# Tuning a nanobody against a Halomonas antitoxin

The target was a putative toxin-antitoxin system antitoxin component (TIGR02293 family) from Halomonas, possibly a single domain of the protein. The binder was a 125-residue nanobody. All structures and binding changes described here are computational predictions, not experimental observations.

Target sequence: MTPQQKQPHPDKNGPSHPEGKISNADADKIWESAIELFGGNEALARDWMNTEAMALDWRKPIDVMVDDPTAVMDLITRVAYGVYT

Starting nanobody: EVQLVESGGGLVQPGGSLRLSCAASGFTISDFAMAWFRQAPGKEREGVSGIRLRDGSTYYADSVKGRFTISSDNAKNTVYLQMNSLRPEDTAVYYCARGPPRIGNVLDPELWYYWGKGTLVTVSS

Modelled complex:
């Protein structure tokens, strides 16, 4: 059976986050940081956010940020600065 | 669509040379970082060499320094890996990868997000 996720939650006050766990400020920071990885190129950042990442168990950053925005920010930081143990 | 196509692999004797090519389409390599990774049977994928195209900086794993050279031809949208003084330990499938132009640890495979299908290099008598 094919999963049917065609309808988001009803929008009463404007756009809402899927499942409402991420703040607008956290989402904006992630997008701004991802765009900076690509020198301000929003289209390339969007492509990256929509591509399965090995560091996220082959999940897309756009999907992971709903459940775990810290993991996505940590990945962006690792990419930009190479900070590891 | 974005594609990375590796070529130039094959069978070579120890001490020999090969040149790998990674032809990119669907994007301009100069906007990105590009790298070569390799995976031997039963081993994890490991970084070999990378280049940040924005400033031309290059990186090499210690095991290949002095033997391998990464380069690019931006007009052909292609990245190369010249492999000299090949050893049996260099036997692996070699993958081309694309990453963000600002990538802090070029040899970490977890930071790369588009991969080619690979080209096999076998170094054996």
């Amino acid at each position: 059976m094919t999963p049917q996720q065609k309808q988001p939650h009803p929008d009463k006050n404007g756009p809402s986050h899927p499942e409402g766990k991420i703040s607008n400020a956290d989402a904006d920071k992630i997008w701004e940081s991802a765009i900076e990885l690509f020198g301000g190129n929003e289209a390339l950042a969007r492509d990256w956010m929509n591509t399965e990442a090995m560091a996220l168990d082959w999940r897309k950053p756009i999907d992971v940020m709903v459940d775990d925005p810290t993991a996505v920010m940590d990945l962006i930081t690792r990419v930009a600065y190479g900070v590891y143990t | 669509e974005v594609q990375l196509v590796e070529s130039g692999g094959g069978l070579v004797q120890p001490g020999g040379s090969l040149r790998l090519s990674c032809a990119a389409s669907g994007f301009t390599i100069s906007d990105f970082a590009m790298a070569w990774f390799r995976q031997a049977p039963g081993k994890e994928r490991e970084g070999v060499s990378g280049i940040r195209l924005r400033d031309g900086s290059t990186y090499y794993a210690d095991s290949v320094k002095g033997r391998f050279t990464i380069s690019s031809d931006n007009a052909k949208n292609t990245v190369y890996l010249q492999m000299n003084s090949l050893r049996p330990e260099d036997t692996a499938v070699y993958y081309c990868a694309r990453g963000p132009p600002r990538i802090g640890n070029v040899l970490d495979p977890e930071l790369w997000y588009y991969w080619g299908k690979g080209t096999l290099v076998t170094v054996s008598s």

Residues are numbered sequentially along each chain, not by an antibody scheme. The starting nanobody relied mainly on CDR3. Its P100 and P101, with F32 from CDR1, covered a hydrophobic patch around target F38, while L111 rested against target R78 and V79. Nanobody Y113 lay on target F38, W48 and T51, and P109, E110 and framework W115 met target M54.

Salt bridges linked nanobody R98 to target D47, and nanobody D108 and E110 to target R78. Each mutant was built on and compared with the baseline, the best design up to that point. Mutations always refer to the nanobody.

## 1. R98H

R98H made the nanobody less likely to bind, by the model. The arginine, in CDR3, had formed a salt bridge with target D47, whereas histidine held no lasting contact. Being shorter and mostly neutral, it probably could not replace that charge pairing. The baseline stayed unchanged.

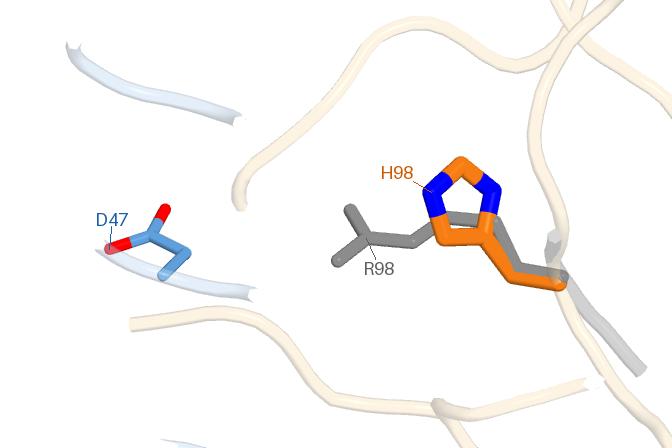
R98H near target D47, with the old side chain in gray, the new one in orange and target residues in blue. The close-ups each come from a single predicted structure, whose polar contacts are dashed; the text counts only contacts that most of the models share.

## 2. R102K

With R102K, the predicted chance of binding was about the same. This CDR3 arginine had only grazed target L37, V79 and A80, and lysine settled against L37. Exchanging one long, positive side chain for another at the interface edge seemed to matter little, and arginine was retained.

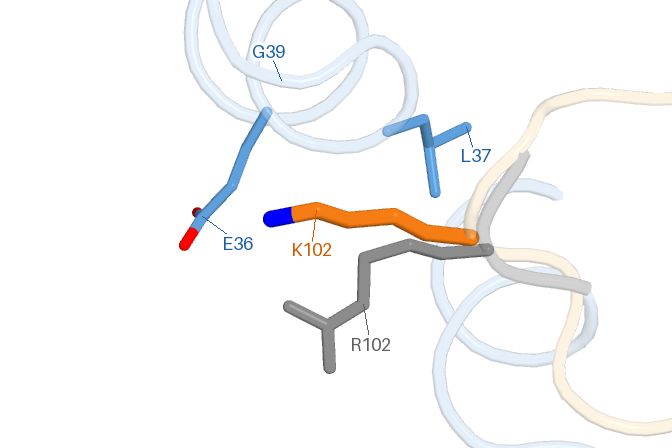
R102K beside target E36, L37 and G39.

## 3. P100L

The model rated P100L less likely to bind. Proline had nestled against target F38 and V79, and the mutant could not be placed with confidence. Leucine is also hydrophobic, so the loss may reflect proline's compact shape or its restraint of the CDR3 backbone. The mutation was dropped.

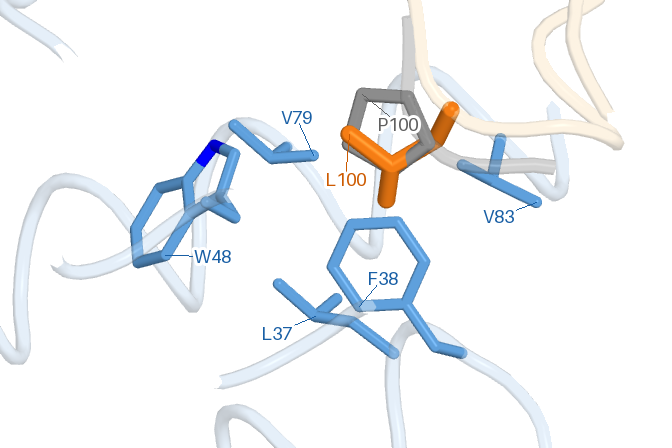
P100L among target L37, F38, W48, V79 and V83.

## 4. N105D + E110D + Y113L

Together, N105D + E110D + Y113L lowered the predicted likelihood of binding. Position 105 went from lying against target Y84 to merely brushing G82. The shorter D110 kept the salt bridge to target R78 and the contact with A55, but both it and nanobody P109 lost target M54. L113 gave up target F38 for A53 while keeping W48 and T51.

Nanobody P100 gained target L37, and Y114 gained a hydrogen bond to the target's D47 backbone. Thinner coverage of M54 and Y84 may have outweighed these gains, but this mutant alone could not separate the causes. It was set aside.

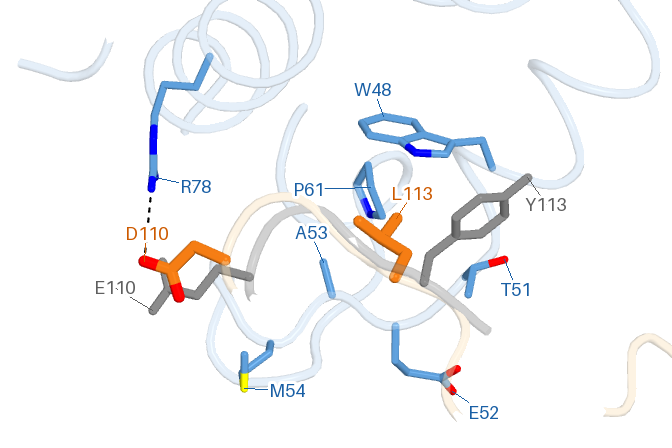
Y113L and E110D with target W48, T51, A53, M54 and R78.

## 5. F32Y + P109L + E110G

Binding was far less likely for F32Y + P109L + E110G, according to the model, and no reliable pose emerged. Previously, F32 had touched target F38 and L44, P109 had touched M54, and E110 had reached M54, A55 and R78. An added hydroxyl at a hydrophobic patch or a loosened CDR3 could each have hurt. None of the mutations was kept.

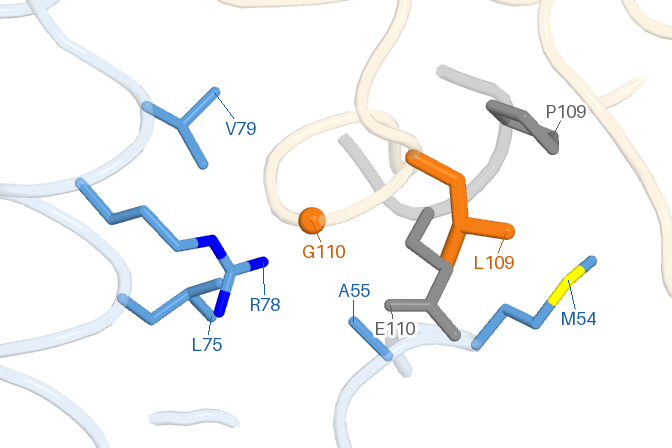
E110G and P109L near target M54, A55 and R78.

## 6. R98Y

R98Y left the nanobody far less likely to bind in the model, with no trustworthy placement on the target. Tyrosine is bulky and uncharged, so it could not reproduce the salt bridge to target D47. Alongside the histidine result, this suggested that the position suited a long, flexible, positive side chain. Arginine stayed.

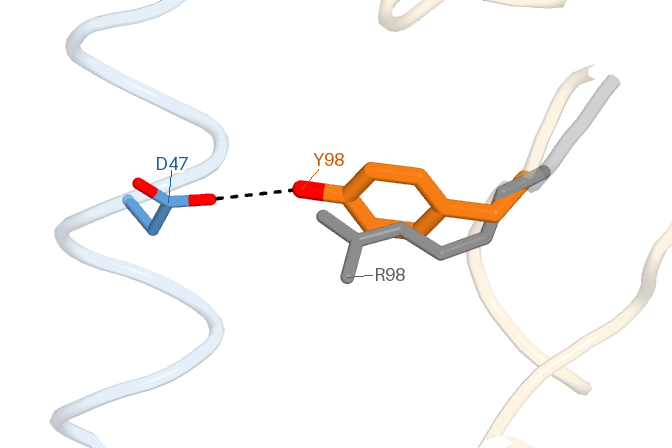
R98Y near target D47.

## 7. Y113L

On its own, Y113L was more likely to bind, by the model, and it became the baseline. Leucine kept tyrosine's contacts with target W48 and T51 and exchanged F38 for A53. Nanobody P100 gained target L37 and framework R45 reached target M54, although nanobody E110 lost M54.

The smaller, branched side chain may have let the surrounding loop seat better. The result also pointed to N105D, E110D or their combination with Y113L as the burden in mutant 4.

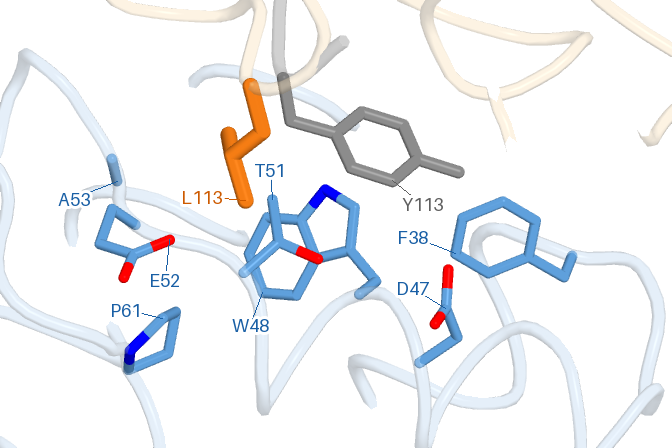
Y113L among target F38, W48, T51, A53 and P61.

## 8. L111W

The predicted likelihood of binding fell sharply with L111W. Leucine had fitted against target R78 and V79, while the tryptophan mutant gave no dependable pose. The large indole ring was probably more than this spot on the helix could accommodate, and leucine was retained.

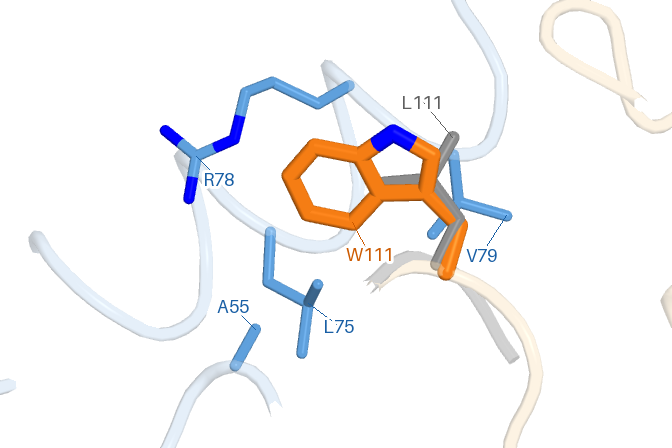
L111W beside target A55, L75, R78 and V79.

## 9. R102Y + G104L + Y114F

R102Y + G104L + Y114F came out far less likely to bind, and the model could not settle on a complex. In the baseline, R102 had skimmed target V79 and A80, G104 had made a backbone-to-backbone hydrogen bond with V79, and Y114 had hydrogen-bonded to D47 and T51.

Phenylalanine lacks tyrosine's hydroxyl, and leucine may have crowded the close backbone approach at 104. No single mutation could be blamed, and all were discarded.

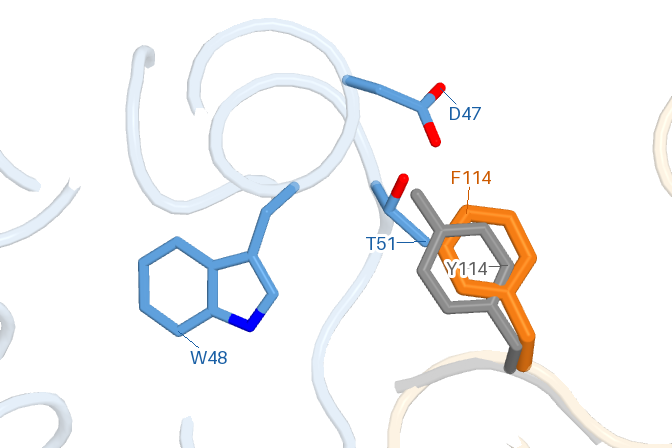
Y114F near target D47, W48 and T51.

## 10. F32W + P100T + G104F

For F32W + P100T + G104F, the model again made binding far less likely and offered no convincing pose. F32 and P100 had shared the patch around target F38, next to the G104 backbone bond with target V79. Added bulk at 32 or 104, or the loss of proline's rigidity, could have disturbed this arrangement. The baseline stood.

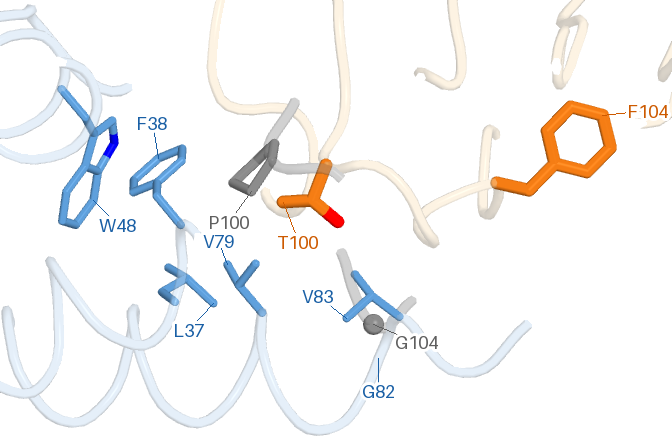
P100T and G104F with target L37, F38, V79, G82 and V83.

## 11. R102I

R102I was less likely to bind, the model indicated. Like arginine, isoleucine only brushed target V79 and A80, and it added faint contact with E36 and L37. These contacts did not explain the decline. Since lysine had been tolerated, a flexible, charged side chain may suit this edge better. Arginine remained.

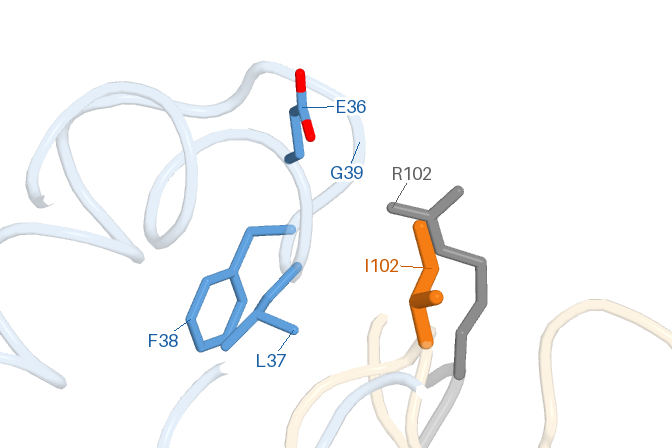
R102I beside target E36, L37, F38 and G39.

## 12. R52I + G104P + L111N

Combining R52I + G104P + L111N greatly reduced the modelled chance of binding and left the pose uncertain. R52, in CDR2, had made no persistent target contact. Proline at 104 restricted the backbone and removed its amide hydrogen where glycine had bonded to target V79. Asparagine put a polar group where L111 had covered target R78 and V79. Either change was a plausible cause, and the mutant was dropped.

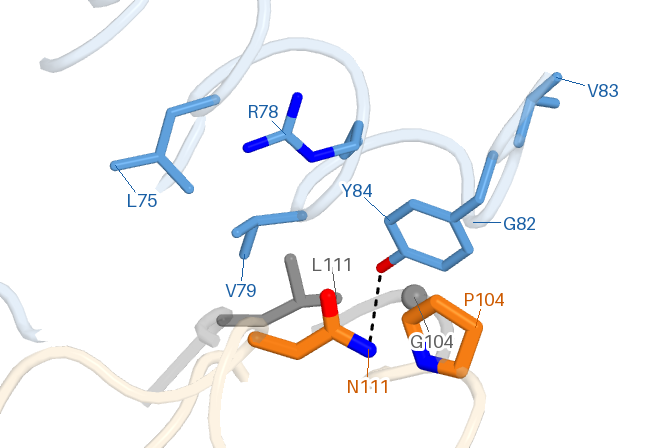
G104P and L111N near target L75, R78, V79 and Y84.

## 13. L111N

L111N alone was far less likely to bind, by the model. Asparagine still touched target V79, but it hydrogen-bonded to R78 where leucine had lain against that residue. Nanobody L113 gained target P61, while D108 lost its salt bridge to target R78.

The new hydrogen bond apparently did not repay the lost hydrophobic fit and charge pairing. This mutation could have been enough to account for mutant 12, and leucine stayed.

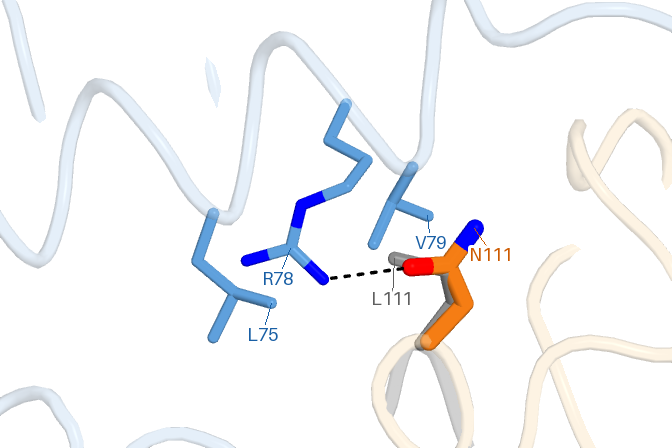
L111N beside target L75, R78 and V79.

## 14. Y114H

The model judged Y114H more likely to bind, making it the new baseline. Histidine preserved tyrosine's hydrogen bonds to target D47 and T51 and its packing against T51. Neighboring L113 now also reached target P61. The smaller polar ring may have allowed a closer fit, though such similar contacts explained little.

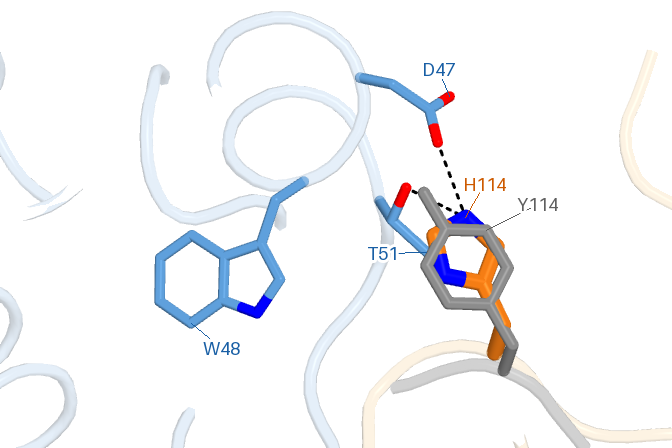
Y114H with target D47, W48 and T51.

## 15. L113F

With L113F, binding became far less likely in the prediction. Phenylalanine kept target W48 and T51 but traded A53 and P61 for F38, much like the original tyrosine. Nanobody E110 regained target M54, but P100 lost target L37 and H114 lost its hydrogen bond to target D47. An aromatic ring here seemed to displace neighboring contacts, so leucine was kept.

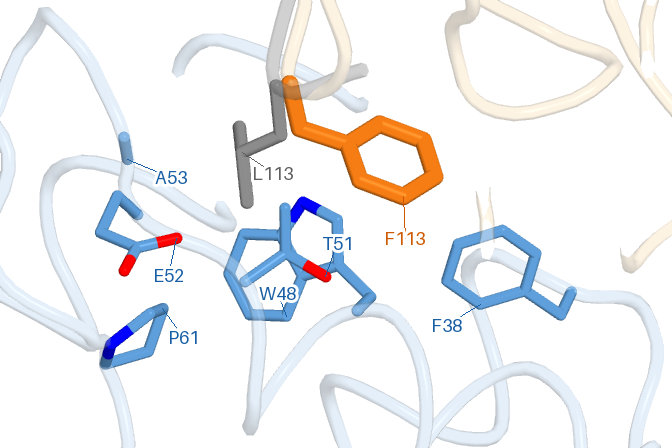
L113F among target F38, W48, T51, A53 and P61.

## 16. R52I + E110L + H114Y

R52I + E110L + H114Y was more likely to bind, by the model, and became the baseline. Position 52 still had no stable target contact. L110 gave up the salt bridge to target R78, kept A55 and added M54, a natural hydrophobic partner. The restored Y114 maintained the hydrogen bonds to target D47 and T51 and now packed against both.

Better coverage of M54 was a plausible contributor, but no mutant isolated it, so the gain belonged to the combination.

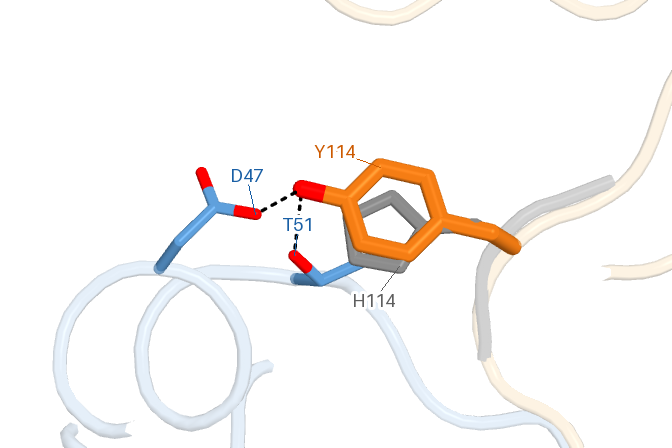
H114Y beside target D47 and T51.

## The final design

Mutant 16 was the best overall, and the model rated it far more likely to bind than the starting nanobody, with a confidently predicted interface. It differed from the start by R52I + E110L + Y113L.

Final nanobody: EVQLVESGGGLVQPGGSLRLSCAASGFTISDFAMAWFRQAPGKEREGVSGIILRDGSTYYADSVKGRFTISSDNAKNTVYLQMNSLRPEDTAVYYCARGPPRIGNVLDPLLWLYWGKGTLVTVSS

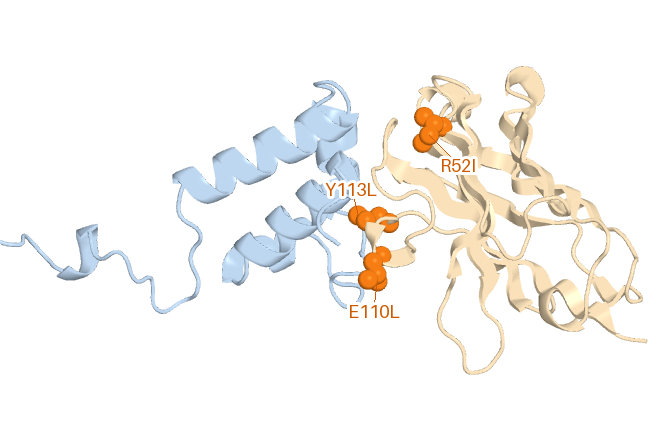
The final complex, with the target in pale blue, the nanobody in pale orange and side chains that differ from the start as orange spheres.

## What this target wants

The predictions favored close hydrophobic packing by modestly sized CDR3 side chains. Leucine suited nanobody position 111 against target R78 and V79, and position 113 against target W48, T51, A53 and P61. In the final design, L110 joined framework R45 and W115 around target M54, while F32, P100 and P101 covered the target's F38 patch.

Polar interactions came from nanobody G104, bonded through its backbone to target V79, and from position 114, where histidine or tyrosine hydrogen-bonded to target D47 and T51. Arginine was preferred at 98, although its salt bridge was not a steady feature of the final interface. Position 102 accepted arginine or lysine.

The model disfavored aromatic rings at 98 and 113, tryptophan or asparagine at 111, leucine at 100 and isoleucine at 102. Replacing F32 or G104 also accompanied large predicted losses, though only in combinations, so the case for keeping them was less direct.